# Fitting a minibinder to a charged helical face of CutA

Lysine is an awkward binding partner: its tip carries a positive charge, but its stem is a greasy hydrocarbon. This site on CutA, a divalent-cation tolerance protein from an unclassified Candidatus Pelagibacter, mixes lysines with acidic residues and exposed leucines. A binder has to cover the greasy parts without stranding the charges.

Target sequence: MSNHVILYITCKNNKEAILISDKLISSKLIACANIIKNVTSIFRWKKKLNKNKEVILLAKTAQKNVKRIEKTVKKLHSYNIPCILFLEIKYGNKEFLKWITTNT

Starting design, an 86-residue minibinder: DPGFFERMMRRIAELSPDPAVQALYRAFREALERGEAPDDEAALGAGFAALSDEEQRGFPRALHRLSERGHFTDEETIQIVRALPL

Modelled complex:
């Protein structure tokens, strides 16, 4: 089991991504975040093809923080069913992985 | 800035009839009146911690709405959320 994970969240807009990032960093729940703007999300809903503009929040954190991160994000996120995913980091720069641990 | 959270919460409560906002404002005022918190930021945290799970989910959403409508700067919104024990 990996000690480090990538957090993947889709956000309604840039304001939401920044607010969530700031809370998670200030709470030491993530080490850092990247915000990717101008994302086109394509999905089927009620038998119709939908397109929305969204923002992707990517963050690096420790596995131990996953439950607390999910709880925190659910309280802040504007969606009723927010996309909150954790991807294991199986390999990486050892010094960077240690930096993640030190900063969480 | 002493009194920042008291001023912000009064303004939020005036702008929003949302039940979670009103519940937080009441709990916040009660915490201030008890005088046990060292400042208004701590009183806000204590008030929020006393809310139900539903109210705790409801308040950030109401605050987001007010911010999107231009009632608060991004910095003001961030400062309020930082004070919440989420």
């Amino acid at each position: 089991m990996s000690n480090h994970v990538i957090l993947y969240i889709t956000c309604k807009n840039n304001k939401e991504a920044i607010l969530i990032s700031d809370k998670l960093i200030s709470s030491k729940l993530i080490a850092c975040a990247n915000i990717i703007k101008n994302v086109t999300s394509i999905f089927r809903w009620k038998k119709k093809l939908n397109k929305n503009k969204e923002v992707i929040l990517l963050a690096k954190t420790a596995q131990k923080n996953v439950k607390r991160i999910e709880k925190t994000v659910k309280k802040l996120h504007s969606y009723n069913i927010p996309c909150i995913l954790f991807l294991e980091i199986k390999y990486g720069n050892k010094e960077f992985l240690k930096w993640i641990t030190t900063n969480t | 800035d002493p009194g920042f959270f008291e001023r912000m919460m009064r303004r939020i409560a005036e702008l929003s009839p949302d039940p979670a906002v009103q519940a937080l404002y009441r709990a916040f005022r009660e915490a201030l009146e008890r005088g046990e918190a060292p400042d208004d930021e701590a009183a806000l945290g204590a008030g929020f911690a006393a809310l139900s799970d539903e109210e705790q989910r409801g308040f950030p959403r109401a605050l987001h709405r007010l911010s999107e409508r231009g009632h608060f700067t991004d910095e003001e919104t961030i400062q309020i959320v930082r004070a919440l024990p989420l």

Every structure and outcome here was predicted by computer, and none was measured in an assay. Each mutant was built on, and compared with, the best design so far.

## 1. Phenylalanine 5 to tyrosine

With phenylalanine 5 changed to tyrosine, predicted association was on par with the starting design. Neither ring made steady contact with CutA from this spot in the binder's first helix, so the added hydroxyl presumably had little to do. Phe5 stayed.

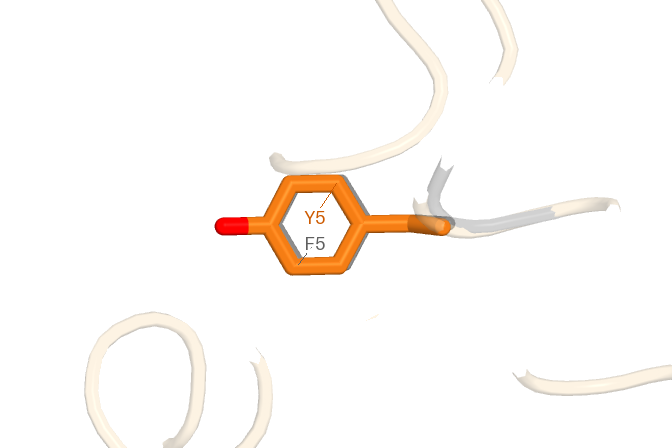
Phenylalanine 5 to tyrosine, with no target residue close enough to draw; close-ups show the old side chain gray, the new one orange and target residues blue. Dashes in these pictures mark polar contacts in a single prediction; the text counts only contacts that most of the models share.

## 2. Isoleucine 78 to phenylalanine

Changing isoleucine 78 to phenylalanine made the predicted hold far looser. Ile78, in the binder's fifth helix, had rested against the target's Asp22, and the mutant could not be docked reliably. A rigid ring may have been too bulky there. It was discarded.

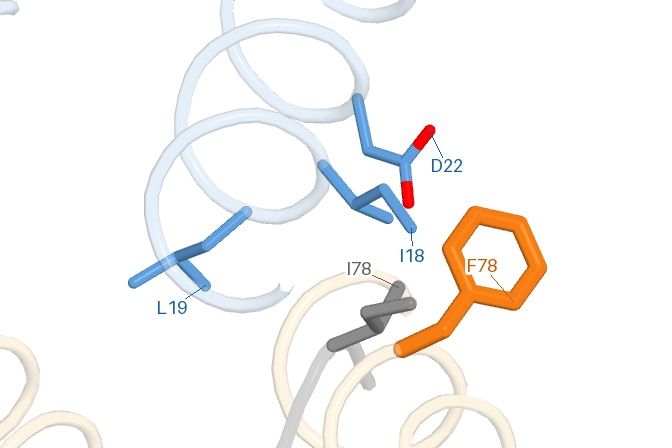
Isoleucine 78 to phenylalanine, beside target Ile18, Leu19 and Asp22.

## 3. Valine 81 to alanine, arginine 82 to histidine

Valine 81 to alanine plus arginine 82 to histidine greatly weakened predicted binding, leaving no trustworthy complex. Val81 had nestled among the target's Leu19, Lys23 and Leu76, while Arg82 formed a salt bridge with its Asp22. Alanine covers less surface and histidine is short and mostly neutral, so either could have been responsible. Neither was kept.

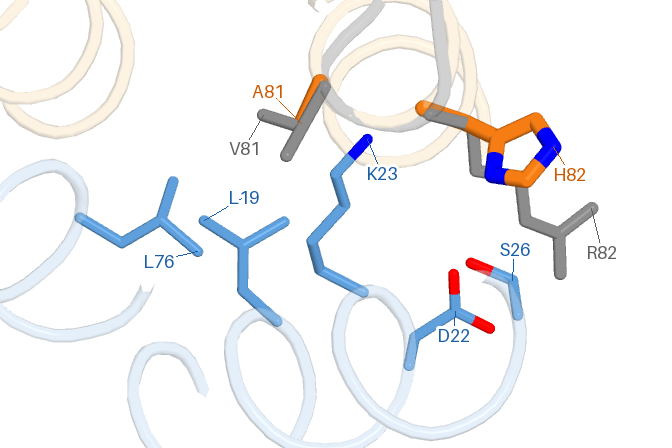
Valine 81 to alanine and arginine 82 to histidine, overlaid on the earlier pose by target Leu19, Asp22, Lys23, Ser26 and Leu76.

## 4. Aspartate 74 to isoleucine, leucine 84 to glutamate

Aspartate 74 to isoleucine with leucine 84 to glutamate was a large predicted setback, and the binder's placement became uncertain. Isoleucine could not replace Asp74's salt bridge to the target's Lys15. Leu84 had hydrogen-bonded to the target's Lys23 through backbone atoms, which glutamate also has, but its share of the blame was not isolated. Both changes were dropped.

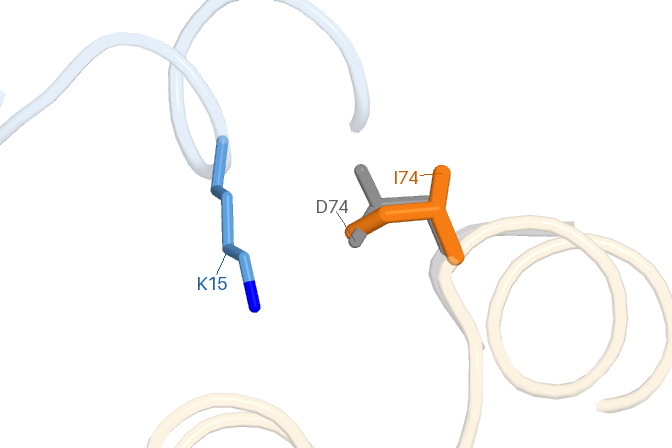
Aspartate 74 to isoleucine, overlaid on the earlier pose next to target Lys15.

## 5. Histidine 64 to leucine

With histidine 64 changed to leucine, the hold was predicted to tighten. His64, in the binder's fourth helix, had leaned on the target's Glu16; leucine touched both Glu16 and Lys15. A nonpolar side chain probably suited the hydrocarbon stems of these charged residues. This became the best design so far.

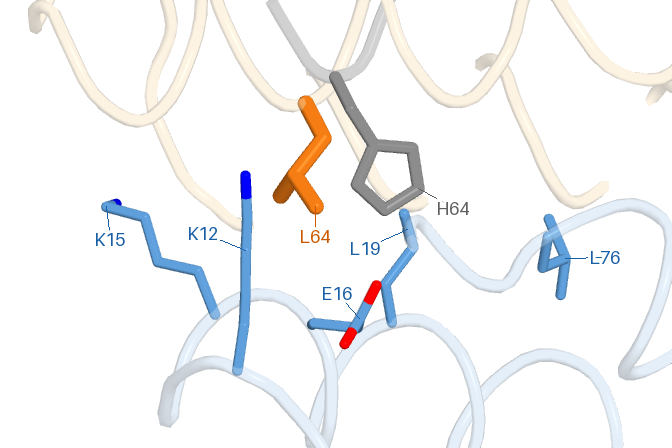
Histidine 64 to leucine, among target Lys12, Lys15, Glu16, Leu19 and Leu76.

## 6. Proline 60 to aspartate

Grafting proline 60 to aspartate onto that design sharply loosened its predicted grip, and no dependable binding mode emerged. Pro60 had sat against the target's Leu76, where a partly buried negative charge would likely be costly. Proline stayed.

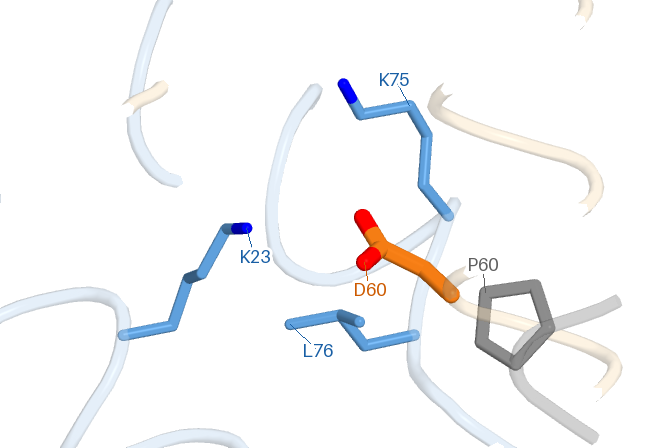
Proline 60 to aspartate, near target Lys23, Lys75 and Leu76.

## 7. Proline 60 to glutamate, valine 81 to aspartate

For the mutant carrying proline 60 to glutamate and valine 81 to aspartate, predicted association was strongly disfavored, with no reliable pose. Both original residues had touched the target's Leu76, and Val81 also covered its Leu19. Acids probably suited this greasy patch poorly, despite the lysines nearby. The pair was rejected.

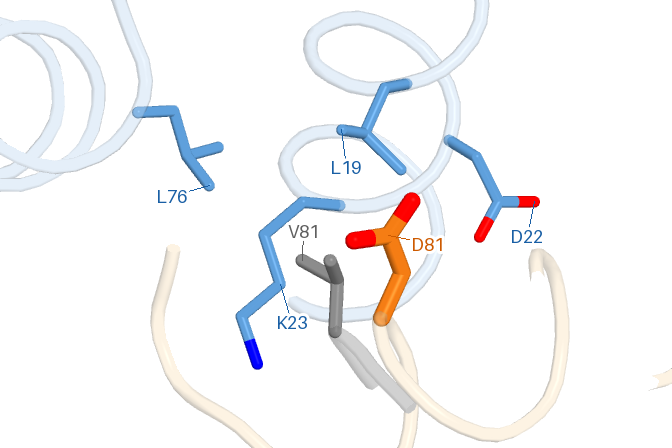
Valine 81 to aspartate, overlaid on the earlier pose by target Leu19, Asp22, Lys23 and Leu76.

## 8. Leucine 64 to lysine, valine 81 to alanine

Changing leucine 64 to lysine and valine 81 to alanine gave a much looser predicted hold and no clear docking position. Lys64 would put a positive charge beside the target's Lys15, while Ala81 would cover less of its Leu19 and Leu76. Alanine 81 was never tested alone, so the causes could not be separated. Both were set aside.

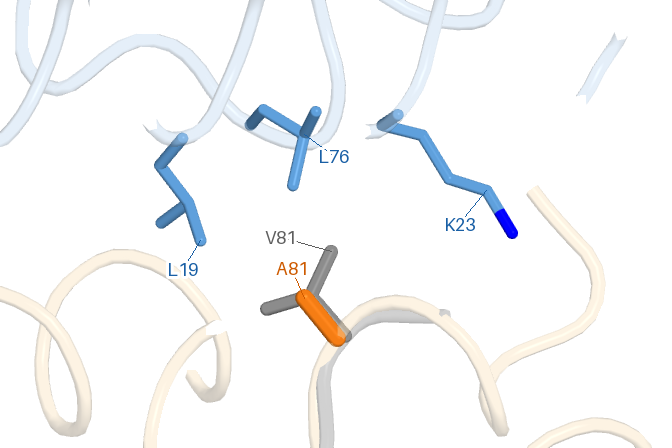
Valine 81 to alanine, overlaid on the earlier pose by target Leu19, Lys23 and Leu76.

## 9. Glutamate 68 to threonine, leucine 86 to tyrosine

Glutamate 68 to threonine together with leucine 86 to tyrosine severely weakened predicted binding, leaving the complex ill-defined. Glu68 had made a salt bridge with the target's Lys12 and a hydrogen bond with its Asn13. Leu86, the binder's last residue, had lain among the target's Lys23, Thr72, Lys75 and Leu76. Either the lost charge or the added polar ring might have hurt, and neither change went forward.

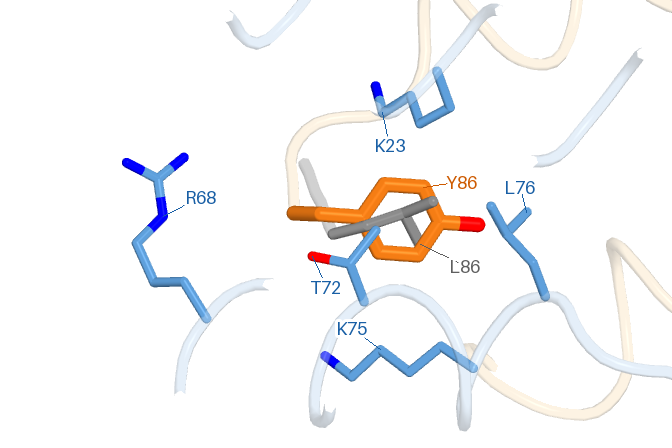
Leucine 86 to tyrosine, among target Lys23, Arg68, Thr72, Lys75 and Leu76.

## 10. Isoleucine 78 to valine, leucine 86 to phenylalanine

Isoleucine 78 to valine with leucine 86 to phenylalanine was a predicted improvement. Val78 touched the target's Leu19 as well as Asp22, and Phe86 kept leucine's neighbors, perhaps filling the space between them better. The binder's Ser67 gained a hydrogen bond to Lys15 and its Arg82 reached Ser26, though other contacts lapsed, including Val81's with Leu76. Both changes were carried forward, with the credit undivided.

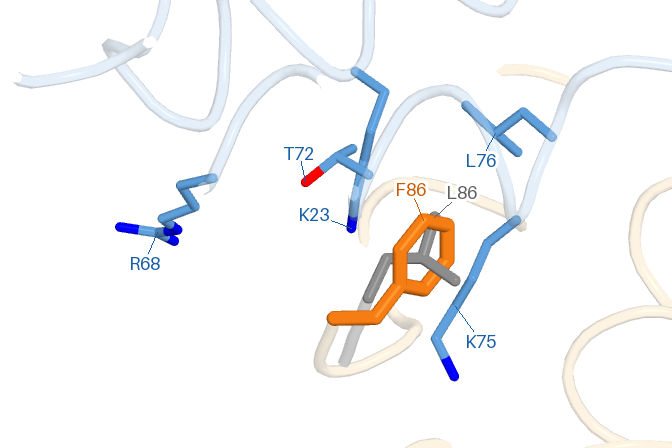
Leucine 86 to phenylalanine, among target Lys23, Arg68, Thr72, Lys75 and Leu76.

## 11. Arginine 82 to tyrosine

With arginine 82 changed to tyrosine, the hold was expected to loosen drastically, and the binder found no convincing position. Arg82 had paired with the target's Asp22 and touched its Ser26. Tyrosine, like histidine earlier, lacks arginine's dependable positive charge, which suggested that the salt bridge mattered. Arginine stayed.

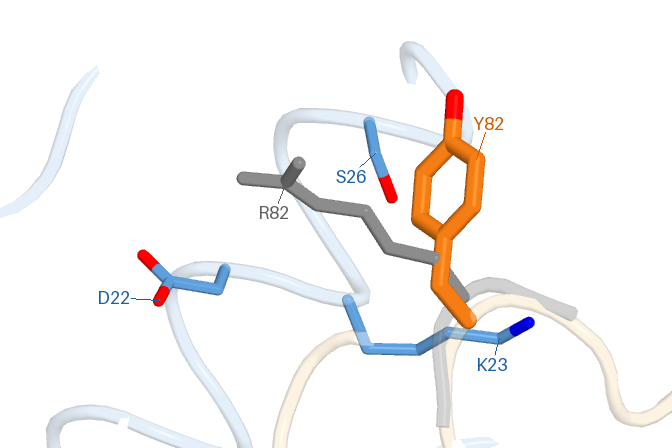
Arginine 82 to tyrosine, beside target Asp22, Lys23 and Ser26.

## 12. Valine 78 to isoleucine, leucine 84 to tyrosine

Introducing valine 78 to isoleucine and leucine 84 to tyrosine greatly loosened the predicted grip. Ile78 kept the target's Asp22 but lost its Leu19, and the binder's Arg82 left Ser26. Tyr84 preserved the backbone hydrogen bond to Lys23. Isoleucine had served in earlier designs, and these small shifts did not explain so large a drop. Neither change was retained.

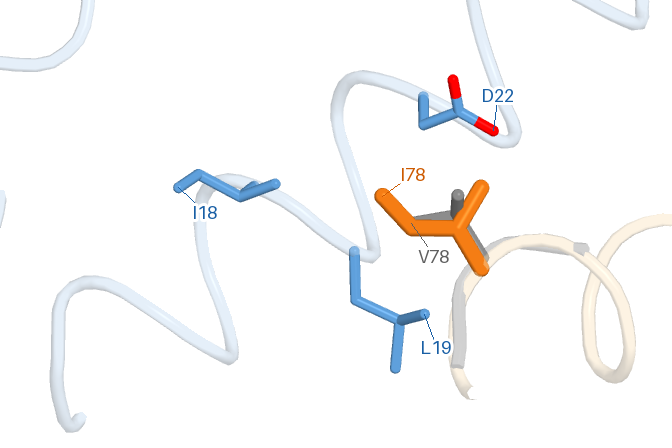
Valine 78 to isoleucine, beside target Ile18, Leu19 and Asp22.

## 13. Glutamate 68 to aspartate, valine 81 to isoleucine

For the mutant with glutamate 68 to aspartate and valine 81 to isoleucine, predicted association was heavily disfavored. Asp68 formed salt bridges with the target's Lys12 and Lys15 but lost Asn13, while Ile81 traded Leu19 for Leu76. The binder's Gln56, Pro60 and Leu64 also lost contacts, suggesting that these conservative changes had together shifted its fourth helix. Both were discarded.

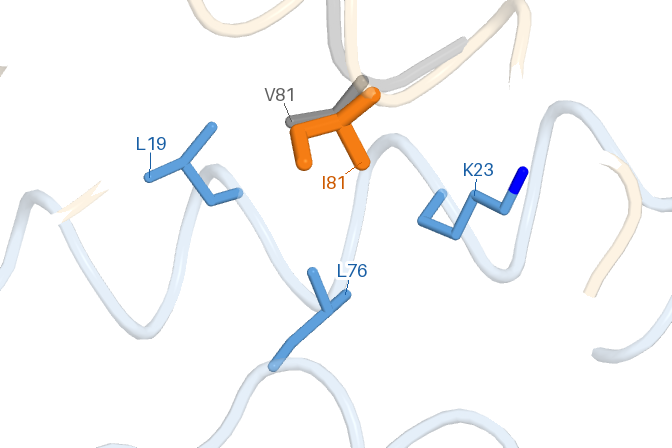
Valine 81 to isoleucine, against target Leu19, Lys23 and Leu76.

## 14. Phenylalanine 86 to tyrosine

Changing phenylalanine 86 to tyrosine left the predicted hold far looser. The ring kept the same target neighbors; elsewhere, the binder's Thr77 lost Leu19 while its Arg57 and Arg61 gained contacts. That hardly explained the result, though burying a hydroxyl may have been costly, as perhaps in the earlier Tyr86 mutant. Phenylalanine stayed.

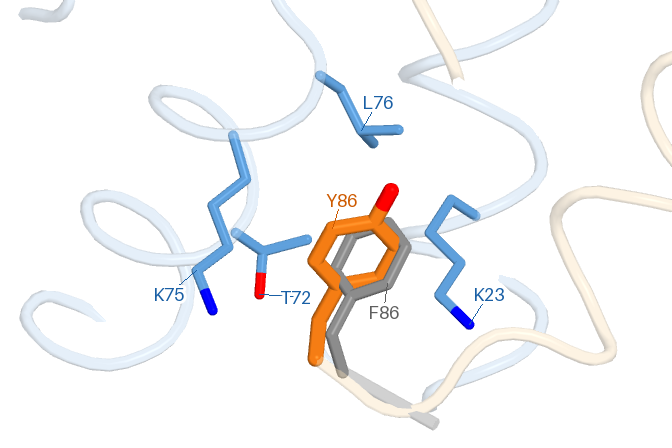
Phenylalanine 86 to tyrosine, among target Lys23, Thr72, Lys75 and Leu76.

## 15. Proline 60 to asparagine

Proline 60 to asparagine strengthened predicted binding. Asn60 kept the contact with the target's Leu76 and added a hydrogen bond to the backbone of its Lys75. The binder's Asp53 also gained a salt bridge to Lys75, while Ser67 let go of Lys15. A neutral amide can donate a hydrogen bond where proline and charged carboxylates cannot, which may explain the contrast with the acids tried here. Asn60 was kept.

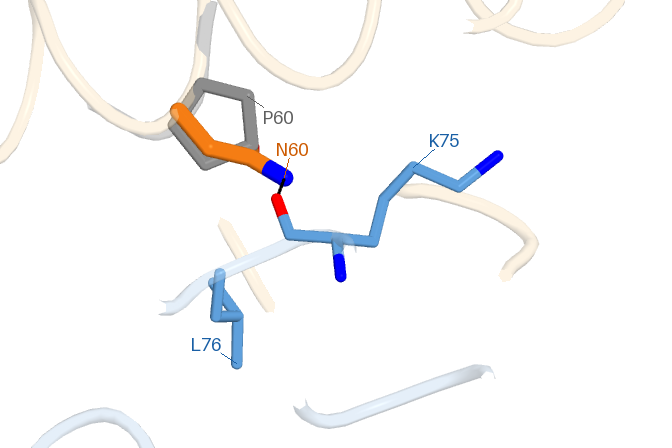
Proline 60 to asparagine, beside target Lys75 and Leu76.

## 16. Glutamate 68 to tyrosine

Glutamate 68 to tyrosine was a major predicted setback. Glu68 had engaged the target's Lys12, Asn13 and Lys15; tyrosine only rested against Asn13. The binder's Leu64 also shifted from Lys15 and Glu16 to Leu19. Together with the threonine and aspartate mutants, this suggested that both charge and reach mattered. Glutamate stayed.

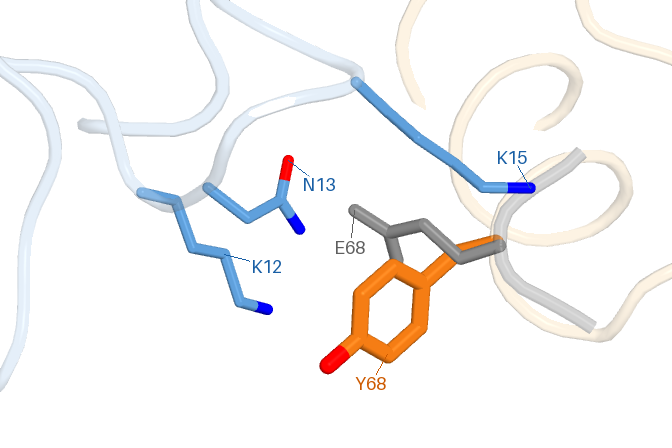
Glutamate 68 to tyrosine, near target Lys12, Asn13 and Lys15.

## What this target wants

The best design overall was mutant 15, carrying Asn60, Leu64, Val78 and Phe86. Its interface was modelled with confidence, and it was predicted to bind far better than the start.

Final design: DPGFFERMMRRIAELSPDPAVQALYRAFREALERGEAPDDEAALGAGFAALSDEEQRGFNRALLRLSERGHFTDEETVQIVRALPF

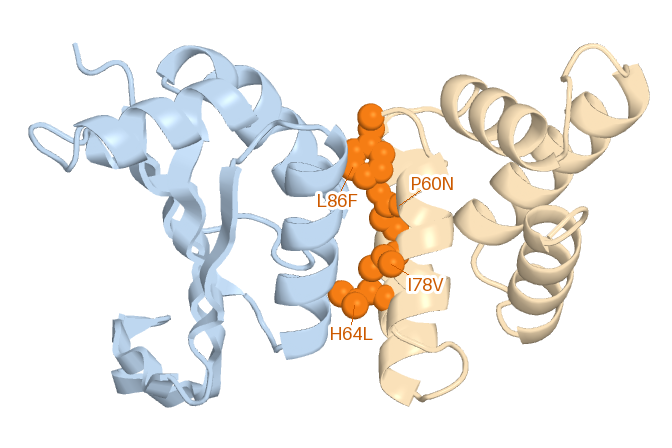
The final complex, with the target pale blue, the binder pale orange and side chains that differ from the start as orange spheres.

The predictions favored nonpolar side chains over the target's leucines and lysine stems: binder Leu64 against Lys15 and Glu16, compact Val78 and Val81 on Leu19, and Phe86 among Lys23, Thr72, Lys75 and Leu76. Around these, they favored matched charges, with binder Glu68 facing Lys12, Arg82 facing Asp22, and Asp74 and Asp53 facing Lys15 and Lys75. Binder position 60 did best with a neutral amide that could reach the target's backbone.

They argued against acids near the target's Leu76, an aromatic ring at binder position 78, a hydroxyl on the ring at 86, and giving up the salt bridges at 68 or 82. Replacing the binder's Asp74, Val81 or Leu84 also looked risky, although those were only ever changed alongside another residue.